# Mutating a nanobody against an archaeal MoaD/ThiS family protein

The target is a MoaD/ThiS family protein from a Desulfurococcaceae archaeon.

Target sequence: MVVVRLHGVLKEEVGLKELEVDGANLGEVLQKLPDKAREILRKYSKYLVFLVSGRVVYDTGTPLKPEDVVDVTLFVGGGST

Starting nanobody, numbered sequentially along the chain: QVQLVETGGGLVQAGGSLRLSCAASGNTDNILVGGWFRQAPGKQRELVAAIYSNGHIQYADSVKGRFTISRDNTKGSVYLQMNSLKPEDTAVYYCAALALSGSRYAREYWGRGTQVTVSS

Co-folded model of the target and the binder:
């Protein structure tokens, strides 16, 4: 199980800070998120920044291990300064 | 903490060029993404261009092919070369950075903005 953490407005709109999902890569993990989380991430898709254990990634094929943490945040200028 | 200072804005005729510069200072070693946003009067702020720490570059569709983002890794400066400017590019341009805060959290830092005005 990989831990997915949502930050800022993503956390607020989804209503959850953390989610656990199975997946061998970033794309699989994102596809297995609950429907509400997937809807919100799609809404902000142009602005998403993914971190895998502290490293920025952009490729959905990025492999994940069970100890990895995926942080999802925004680079959107959405009022957090 | 990261401080960002924009320079290079101004008034230019359509078809002209401007180069924006963003100087970053403070704790810049943890910057993950640097880039430019813009906000025109009555419109929402939008991403113009971003450059990731791993070299990945992203542009808004409306500026692709006309604008070029670059980074001086030695100085931590980020630049936006704006060519073939159109009146619709008129906006306040903000330099922004996403930086790690602690081990797993990221925070946005913003400059004060620089006005770019493109006259027809």
């Amino acid at each position: 199980m990989v831990v997915v953490r949502l930050h800022g407005v993503l956390k607020e709109e989804v209503g959850l800070k953390e989610l656990e999902v199975d997946g061998a890569n970033l794309g699989e993990v994102l596809q297995k998120l609950p429907d509400k989380a997937r809807e919100i991430l799609r809404k902000y898709s142009k602005y998403l920044v993914f971190l895998v254990s502290g490293r920025v990634v952009y490729d959905t094929g990025t492999p994940l291990k069970p100890e990895d943490v995926v942080d999802v945040t925004l680079f959107v200028g959405g009022g957090s300064t | 903490q990261v401080q960002l200072v924009e320079t290079g804005g101004g008034l230019v005729q359509a078809g002209g060029s401007l180069r924006l510069s963003c100087a970053a200072s403070g704790n810049t070693d943890n910057i993950l993404v640097g880039g430019w946003f813009r906000q025109a009067p009555g419109k929402q702020r939008e991403l113009v261009a971003a450059i990731y720490s791993n070299g990945h570059i992203q542009y808004a569709d409306s500026v692709k092919g006309r604008f070029t983002i670059s980074r001086d890794n030695t100085k931590g400066s980020v630049y936006l070369q704006m060519n073939s400017l159109k009146p619709e590019d008129t906006a306040v341009y903000y330099c922004a950075a996403l930086a790690l805060s602690g081990s797993r959290y990221a925070r946005e830092y913003w400059g004060r903005g620089t006005q770019v005005t493109v006259s027809s």

Nothing here is measured in a laboratory: all structures and effects on binding are computed predictions.

## 1. G34F/H56R/L98Y

These mutations, one in each CDR of the nanobody, give a predicted loss. All three add bulk, but neither the start nor the variant has a reliably modelled position on the target, so contacts cannot explain the result. The starting design remains the current lead.

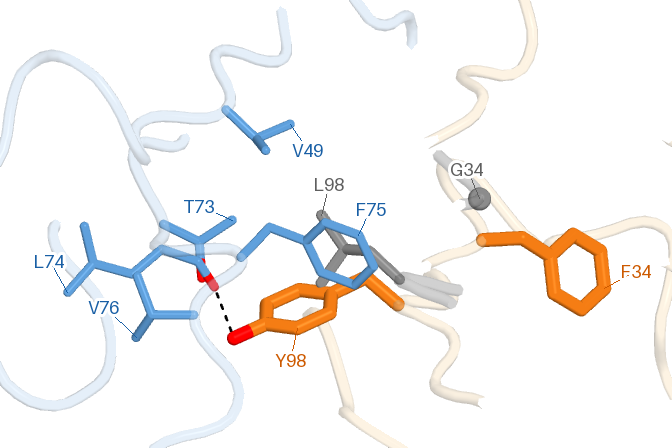
Binder mutations L98Y and G34F, with old side chains in gray, new ones in orange and target residues V49, T73, L74, F75 and V76 in blue. In every panel, a dashed line is a polar contact in that particular model; the text goes by what most predictions agree on, which may be fewer bonds.

## 2. S53V/A96Y

This pair is predicted to destabilize the complex. A small polar residue in CDR2 becomes hydrophobic, and an alanine at the base of CDR3 becomes a large aromatic. The docking stays uncertain, and neither mutation can be singled out.

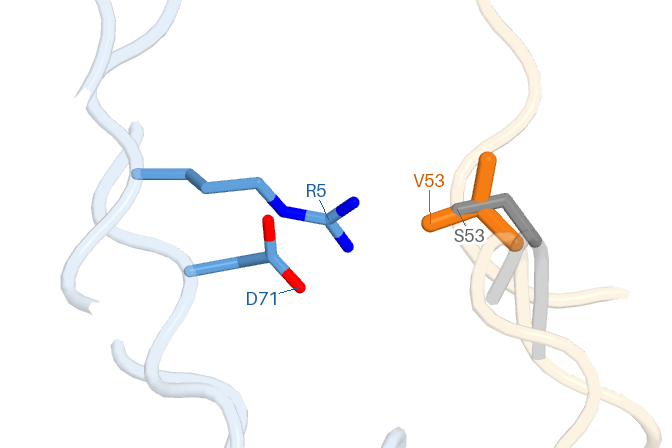
S53V with target R5 and D71, the old binder overlaid on the new pose.

## 3. N54H/R104Y/R107K

The prediction is essentially unchanged. The variant puts histidine in CDR2, removes one positive charge from CDR3 and keeps another as lysine, without settling into a definite binding mode. It is not kept.

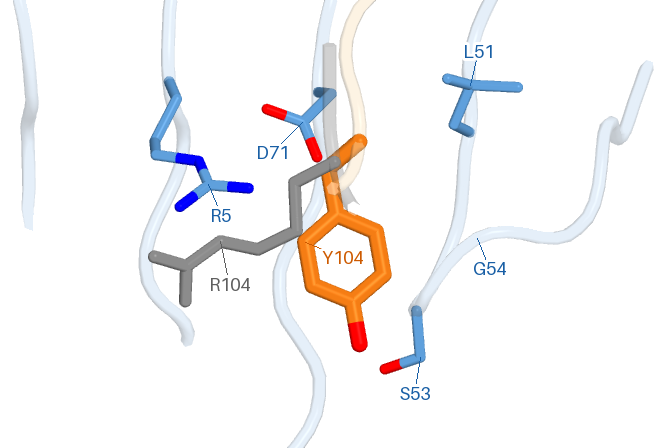
R104Y with target R5, L51, S53, G54 and D71.

## 4. H56F/R104V

Together these make no clear predicted difference. Contacts do become discernible: binder F56 rests against target Y58, and binder V104 against target R5. Ring stacking and the removal of a charge beside an arginine both look chemically reasonable, yet the variant does no better, and the start stays in place.

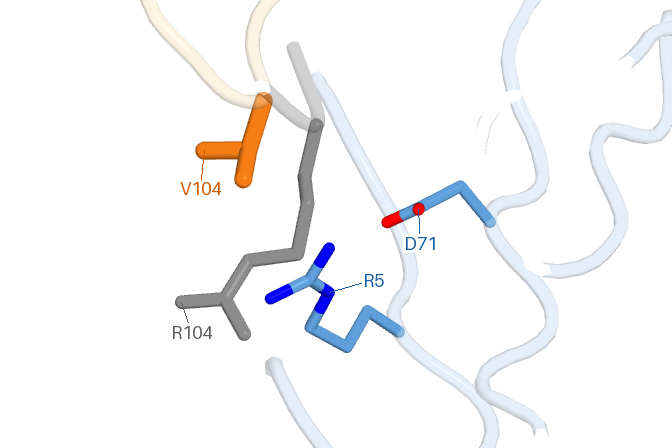
R104V with target R5 and D71.

## 5. Q58K/R104Q/E108Y

The outcome is a predicted loss. The binder gains a positive charge in CDR2 and gives up a charge of each sign in CDR3. With its placement unresolved, none of this can be tied to a target residue.

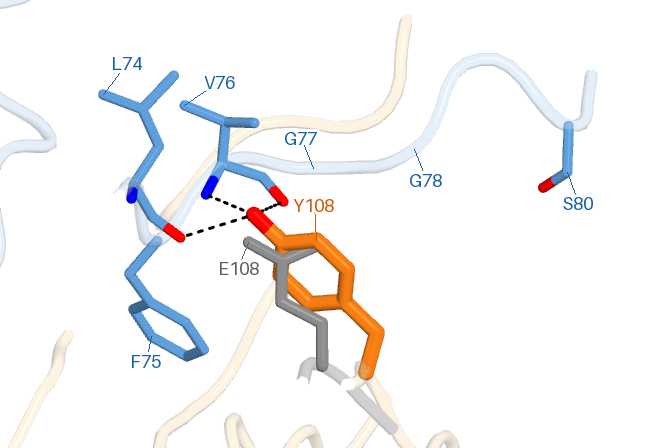
E108Y with target L74 through G78 and S80.

## 6. A97E/R104Q/E108Y

This CDR3 variant is predicted to destabilize the complex. It shares R104Q/E108Y with variant 5, which casts suspicion on that pair, although it is never tested alone. Again there is no dependable geometry to interpret.

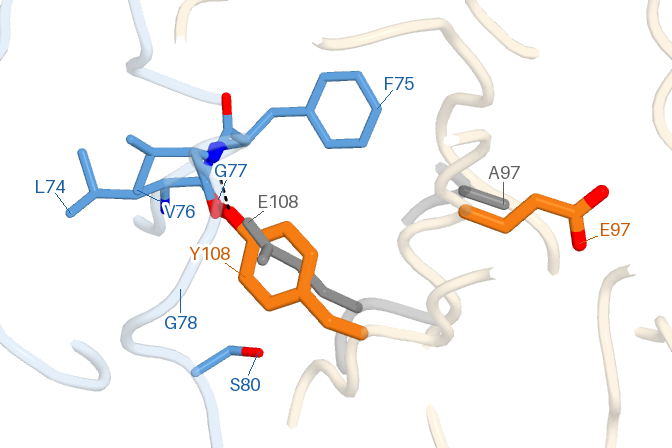
E108Y and A97E with target L74 through G78 and S80.

## 7. L100W

This single mutation is predicted to be about neutral and is not kept. Tryptophan offers CDR3 a broader surface than leucine, plus a hydrogen-bond donor, but the nanobody still finds no well-defined seat on the target.

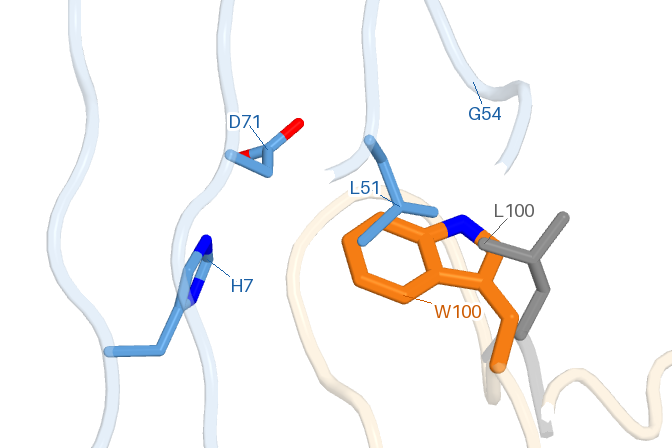
L100W with target H7, L51, G54 and D71.

## 8. A50D/L98I/E108I

A predicted loss follows. CDR2 acquires an acid, while CDR3 acquires two branched hydrophobic side chains. Aspartate would be costly if buried without a partner, but the model is too uncertain to show whether that happens.

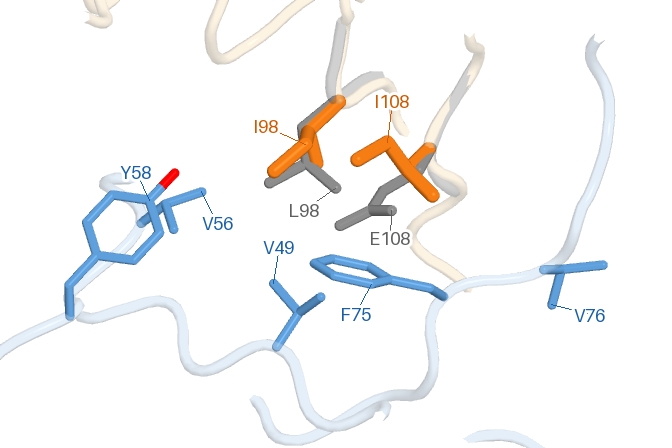
E108I and L98I with target V49, V56, Y58, F75 and V76, the old binder overlaid on the new pose.

## 9. G34L/Y52F/Q58N

The variant comes out level with the current lead in the prediction. It adds a side chain in CDR1, and in CDR2 removes a hydroxyl and shortens an amide. No trustworthy interface emerges, so this says little about what these positions tolerate.

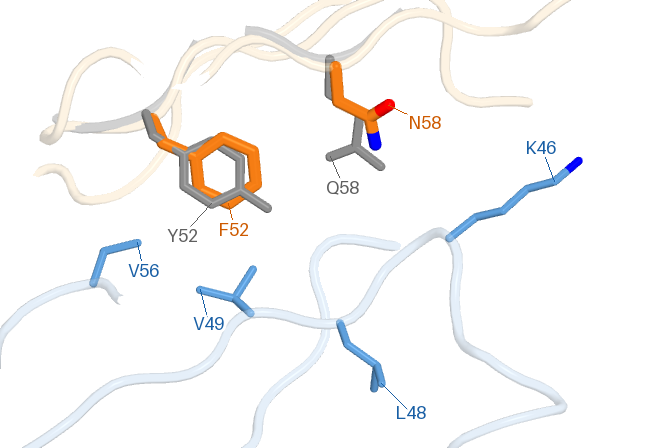
Y52F and Q58N with target K46, L48, V49 and V56.

## 10. G35L/R104E

These two are predicted to destabilize the complex. Leucine fills a CDR1 position that had no side chain, and the charge at binder position 104 is reversed. The orientation remains ambiguous, leaving the cause open.

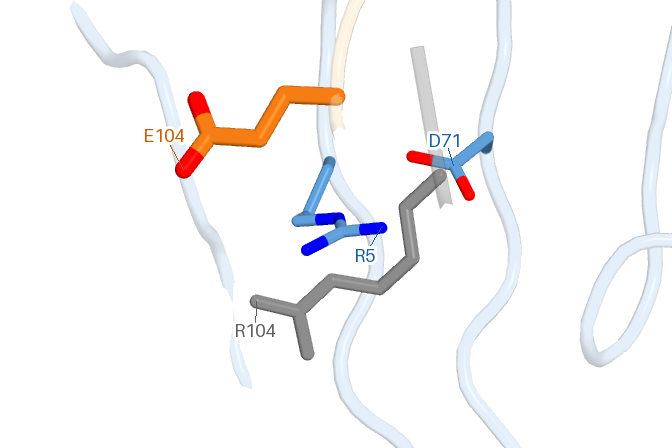
R104E with target R5 and D71.

## 11. G34D/G35P/E108H

Here the result is a predicted loss. Replacing consecutive glycines, one with proline, could strain the nanobody's backbone, though no reliable contacts support an explanation. The starting sequence is still the current lead.

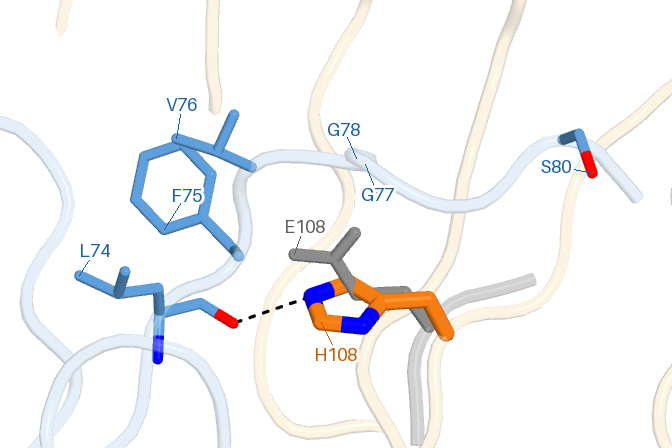
E108H with target L74 through G78 and S80.

## 12. H56W/A96W/L98M

This combination is predicted to destabilize the complex. Two tryptophans add considerable hydrophobic surface without defining a binding site. As in variant 2, an aromatic replaces binder A96, which hints at limited room there, but other mutations accompany it both times.

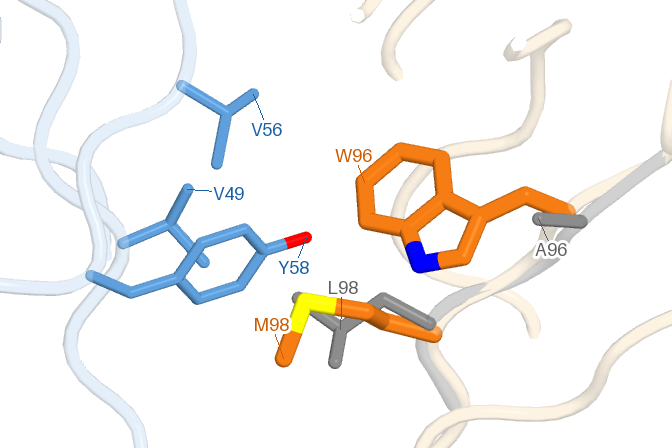
L98M and A96W with target V49, V56 and Y58, the old binder overlaid on the new pose.

## 13. A106L/E108Q

This pair brings a predicted gain and becomes the current lead. The previously unplaced nanobody now adopts a defined pose. Its L106 lies across target H7 and T73, both in strands, while its Q108 sits against target F75 and hydrogen-bonds to the backbone of target V76.

Leucine reaches farther than alanine and can cover more of a strand surface. Glutamine keeps the length of glutamate but drops the charge and adds a hydrogen-bond donor, which plausibly suits a hydrophobic loop with exposed backbone. The tyrosine, isoleucine and histidine tried at 108 all came in variants with predicted losses. Still, the two mutations arrive together, so neither earns the credit alone.

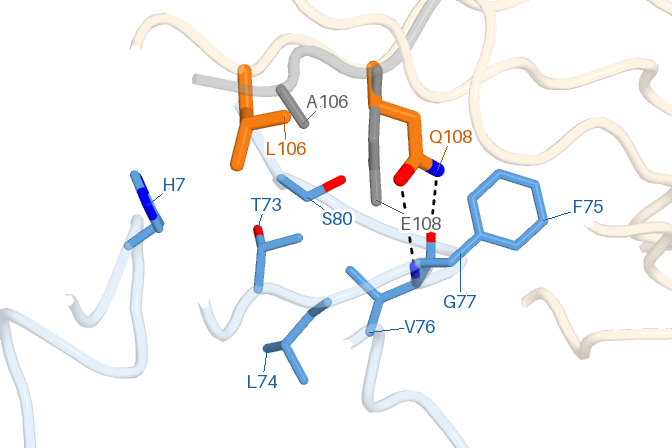
E108Q and A106L with target H7, T73 through G77 and S80.

## 14. L100W

On the new background, L100W is predicted to stabilize the complex and is carried forward. Binder L100 had no consistent contact with the target. The tryptophan reaches target L51, G54 and D71 and forms a hydrogen bond with the G54 backbone.

The larger ring apparently spans a gap that leucine cannot. Since the same mutation was neutral in variant 7, its benefit probably depends on A106L/E108Q first positioning CDR3.

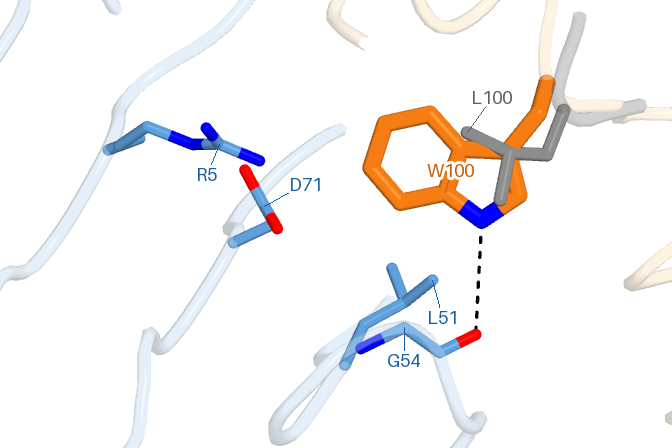
L100W with target R5, L51, G54 and D71.

## 15. L98V

Shortening this CDR3 side chain gives a predicted loss. Binder L98 touches target V49, T73 and F75, whereas valine retains only F75. Binder W100 also loses its packing against target G54. The smaller residue likely leaves this mostly nonpolar patch underfilled, and the current lead keeps leucine.

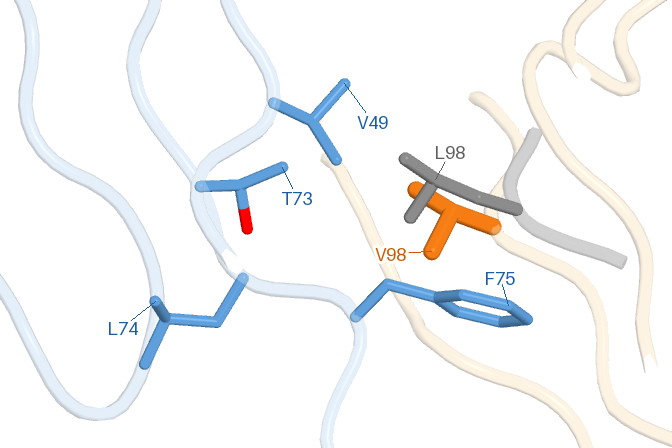
L98V with target V49, T73, L74 and F75.

## 16. N54D/L98V/Y105E

The three together are predicted to stabilize the complex, making this the current lead. Binder N54 had hydrogen-bonded to the backbone of target V56. Aspartate instead lies against target Y58 and hydrogen-bonds to it, a natural pairing of carboxylate and tyrosine. Binder E105 just grazes target H7, where Y105 had no lasting contact.

Binder V98 again reaches only target F75, and binder W100 again loses its packing with target G54. This time, however, W100 gains contact with target H7, and the backbone of binder L106 hydrogen-bonds to that histidine. Because L98V alone is a predicted loss, the gain probably comes from N54D, Y105E or the way the three combine.

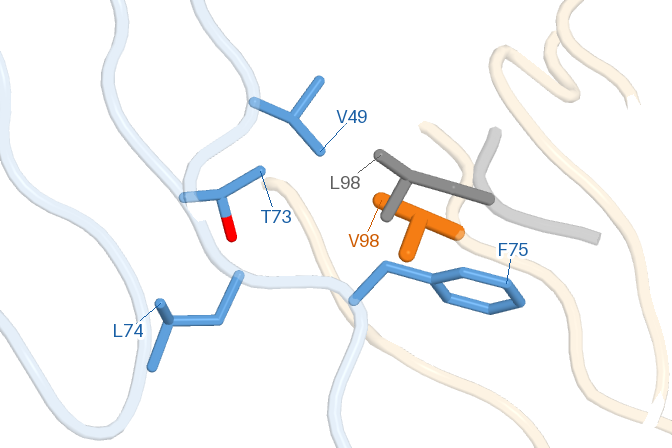
L98V with target V49, T73, L74 and F75.

## 17. Q58K

No appreciable change is predicted, and glutamine stays. Binder residue 58 only brushes target K46 before and after. Two lysines might be expected to repel, but at such a peripheral contact they can probably keep their charges apart in solvent.

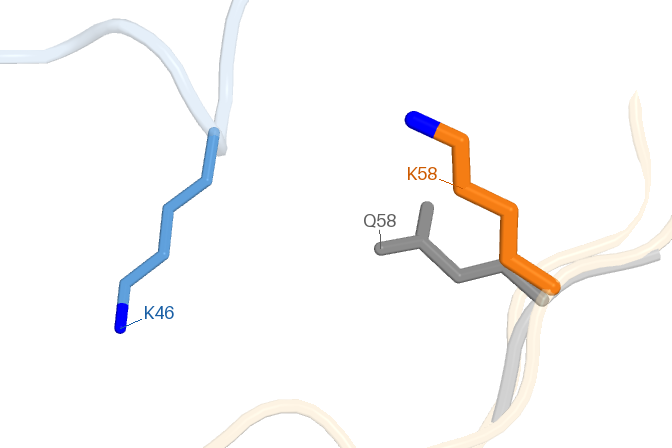
Q58K with target K46.

## 18. A96P

This mutation produces a large predicted loss and is discarded. Both alanine and proline at binder position 96 contact target F75, so the contacts do not account for it. Proline lacks a backbone NH and restricts backbone angles, which may distort the base of CDR3. Together with variants 2 and 12, this suggests a tightly constrained site best suited to a small, ordinary residue.

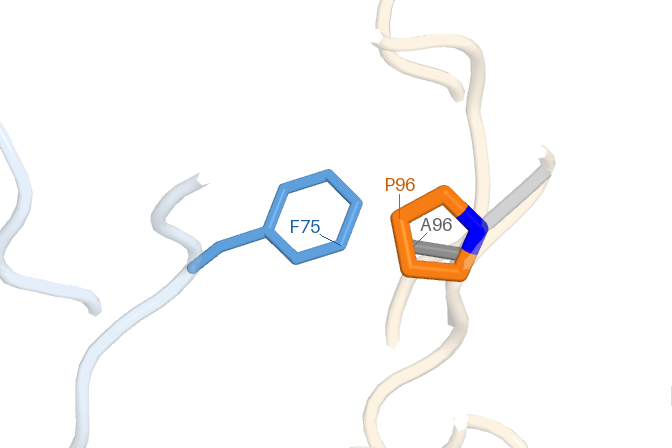
A96P with target F75.

## 19. H56V

The predicted effect is negligible, so histidine is retained. Valine at binder position 56 leans on target Y58 just as histidine does. Phenylalanine makes the same contact in the neutral variant 4, suggesting that it needs no particular ring chemistry.

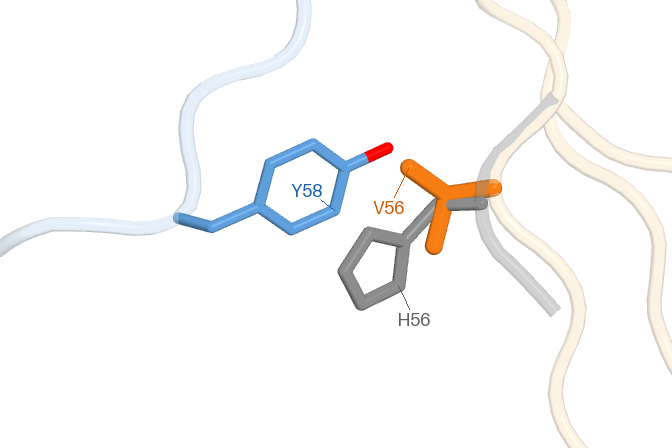
H56V with target Y58.

## What the predictions favor

The best design is variant 16, which carries N54D/L98V/L100W/Y105E/A106L/E108Q. It represents a large predicted gain over the start, with an interface modelled at moderate confidence.

Final sequence: QVQLVETGGGLVQAGGSLRLSCAASGNTDNILVGGWFRQAPGKQRELVAAIYSDGHIQYADSVKGRFTISRDNTKGSVYLQMNSLKPEDTAVYYCAAVAWSGSRELRQYWGRGTQVTVSS

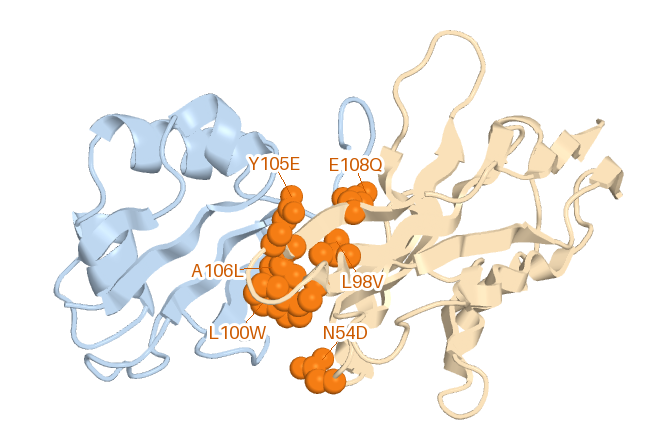
The whole final complex, with the target in pale blue, the binder in pale orange and side chains that differ from the start as orange spheres.

The predictions favor a largely hydrophobic cradle around target F75, built from binder V33, F37, L47, A50, A96, V98 and Q108. The framework matters here, with binder F37, R45 and W110 also meeting target G77. Binder position 108 appears to suit a neutral amide that can hydrogen-bond to the target's V76 backbone.

Along the target's strands, the models favor tryptophan at binder position 100, covering H7, L51 and D71, and leucine at 106, over H7 and T73. Binder L32 and Y52 add contacts with target L51 and V49, respectively. Aspartate at binder position 54 offers a polar partner for target Y58, though its contribution is not isolated. Binder R104 forms a salt bridge with target E18 but sits near the like-charged target R5, and no variant replacing it gives a predicted gain.

Binder positions 56 and 58 look tolerant, with little gained from the substitutions tried. The predictions argue most strongly against proline at 96, and more tentatively against aromatics there. They also disfavor shortening L98 on its own, even though valine is present in the best design.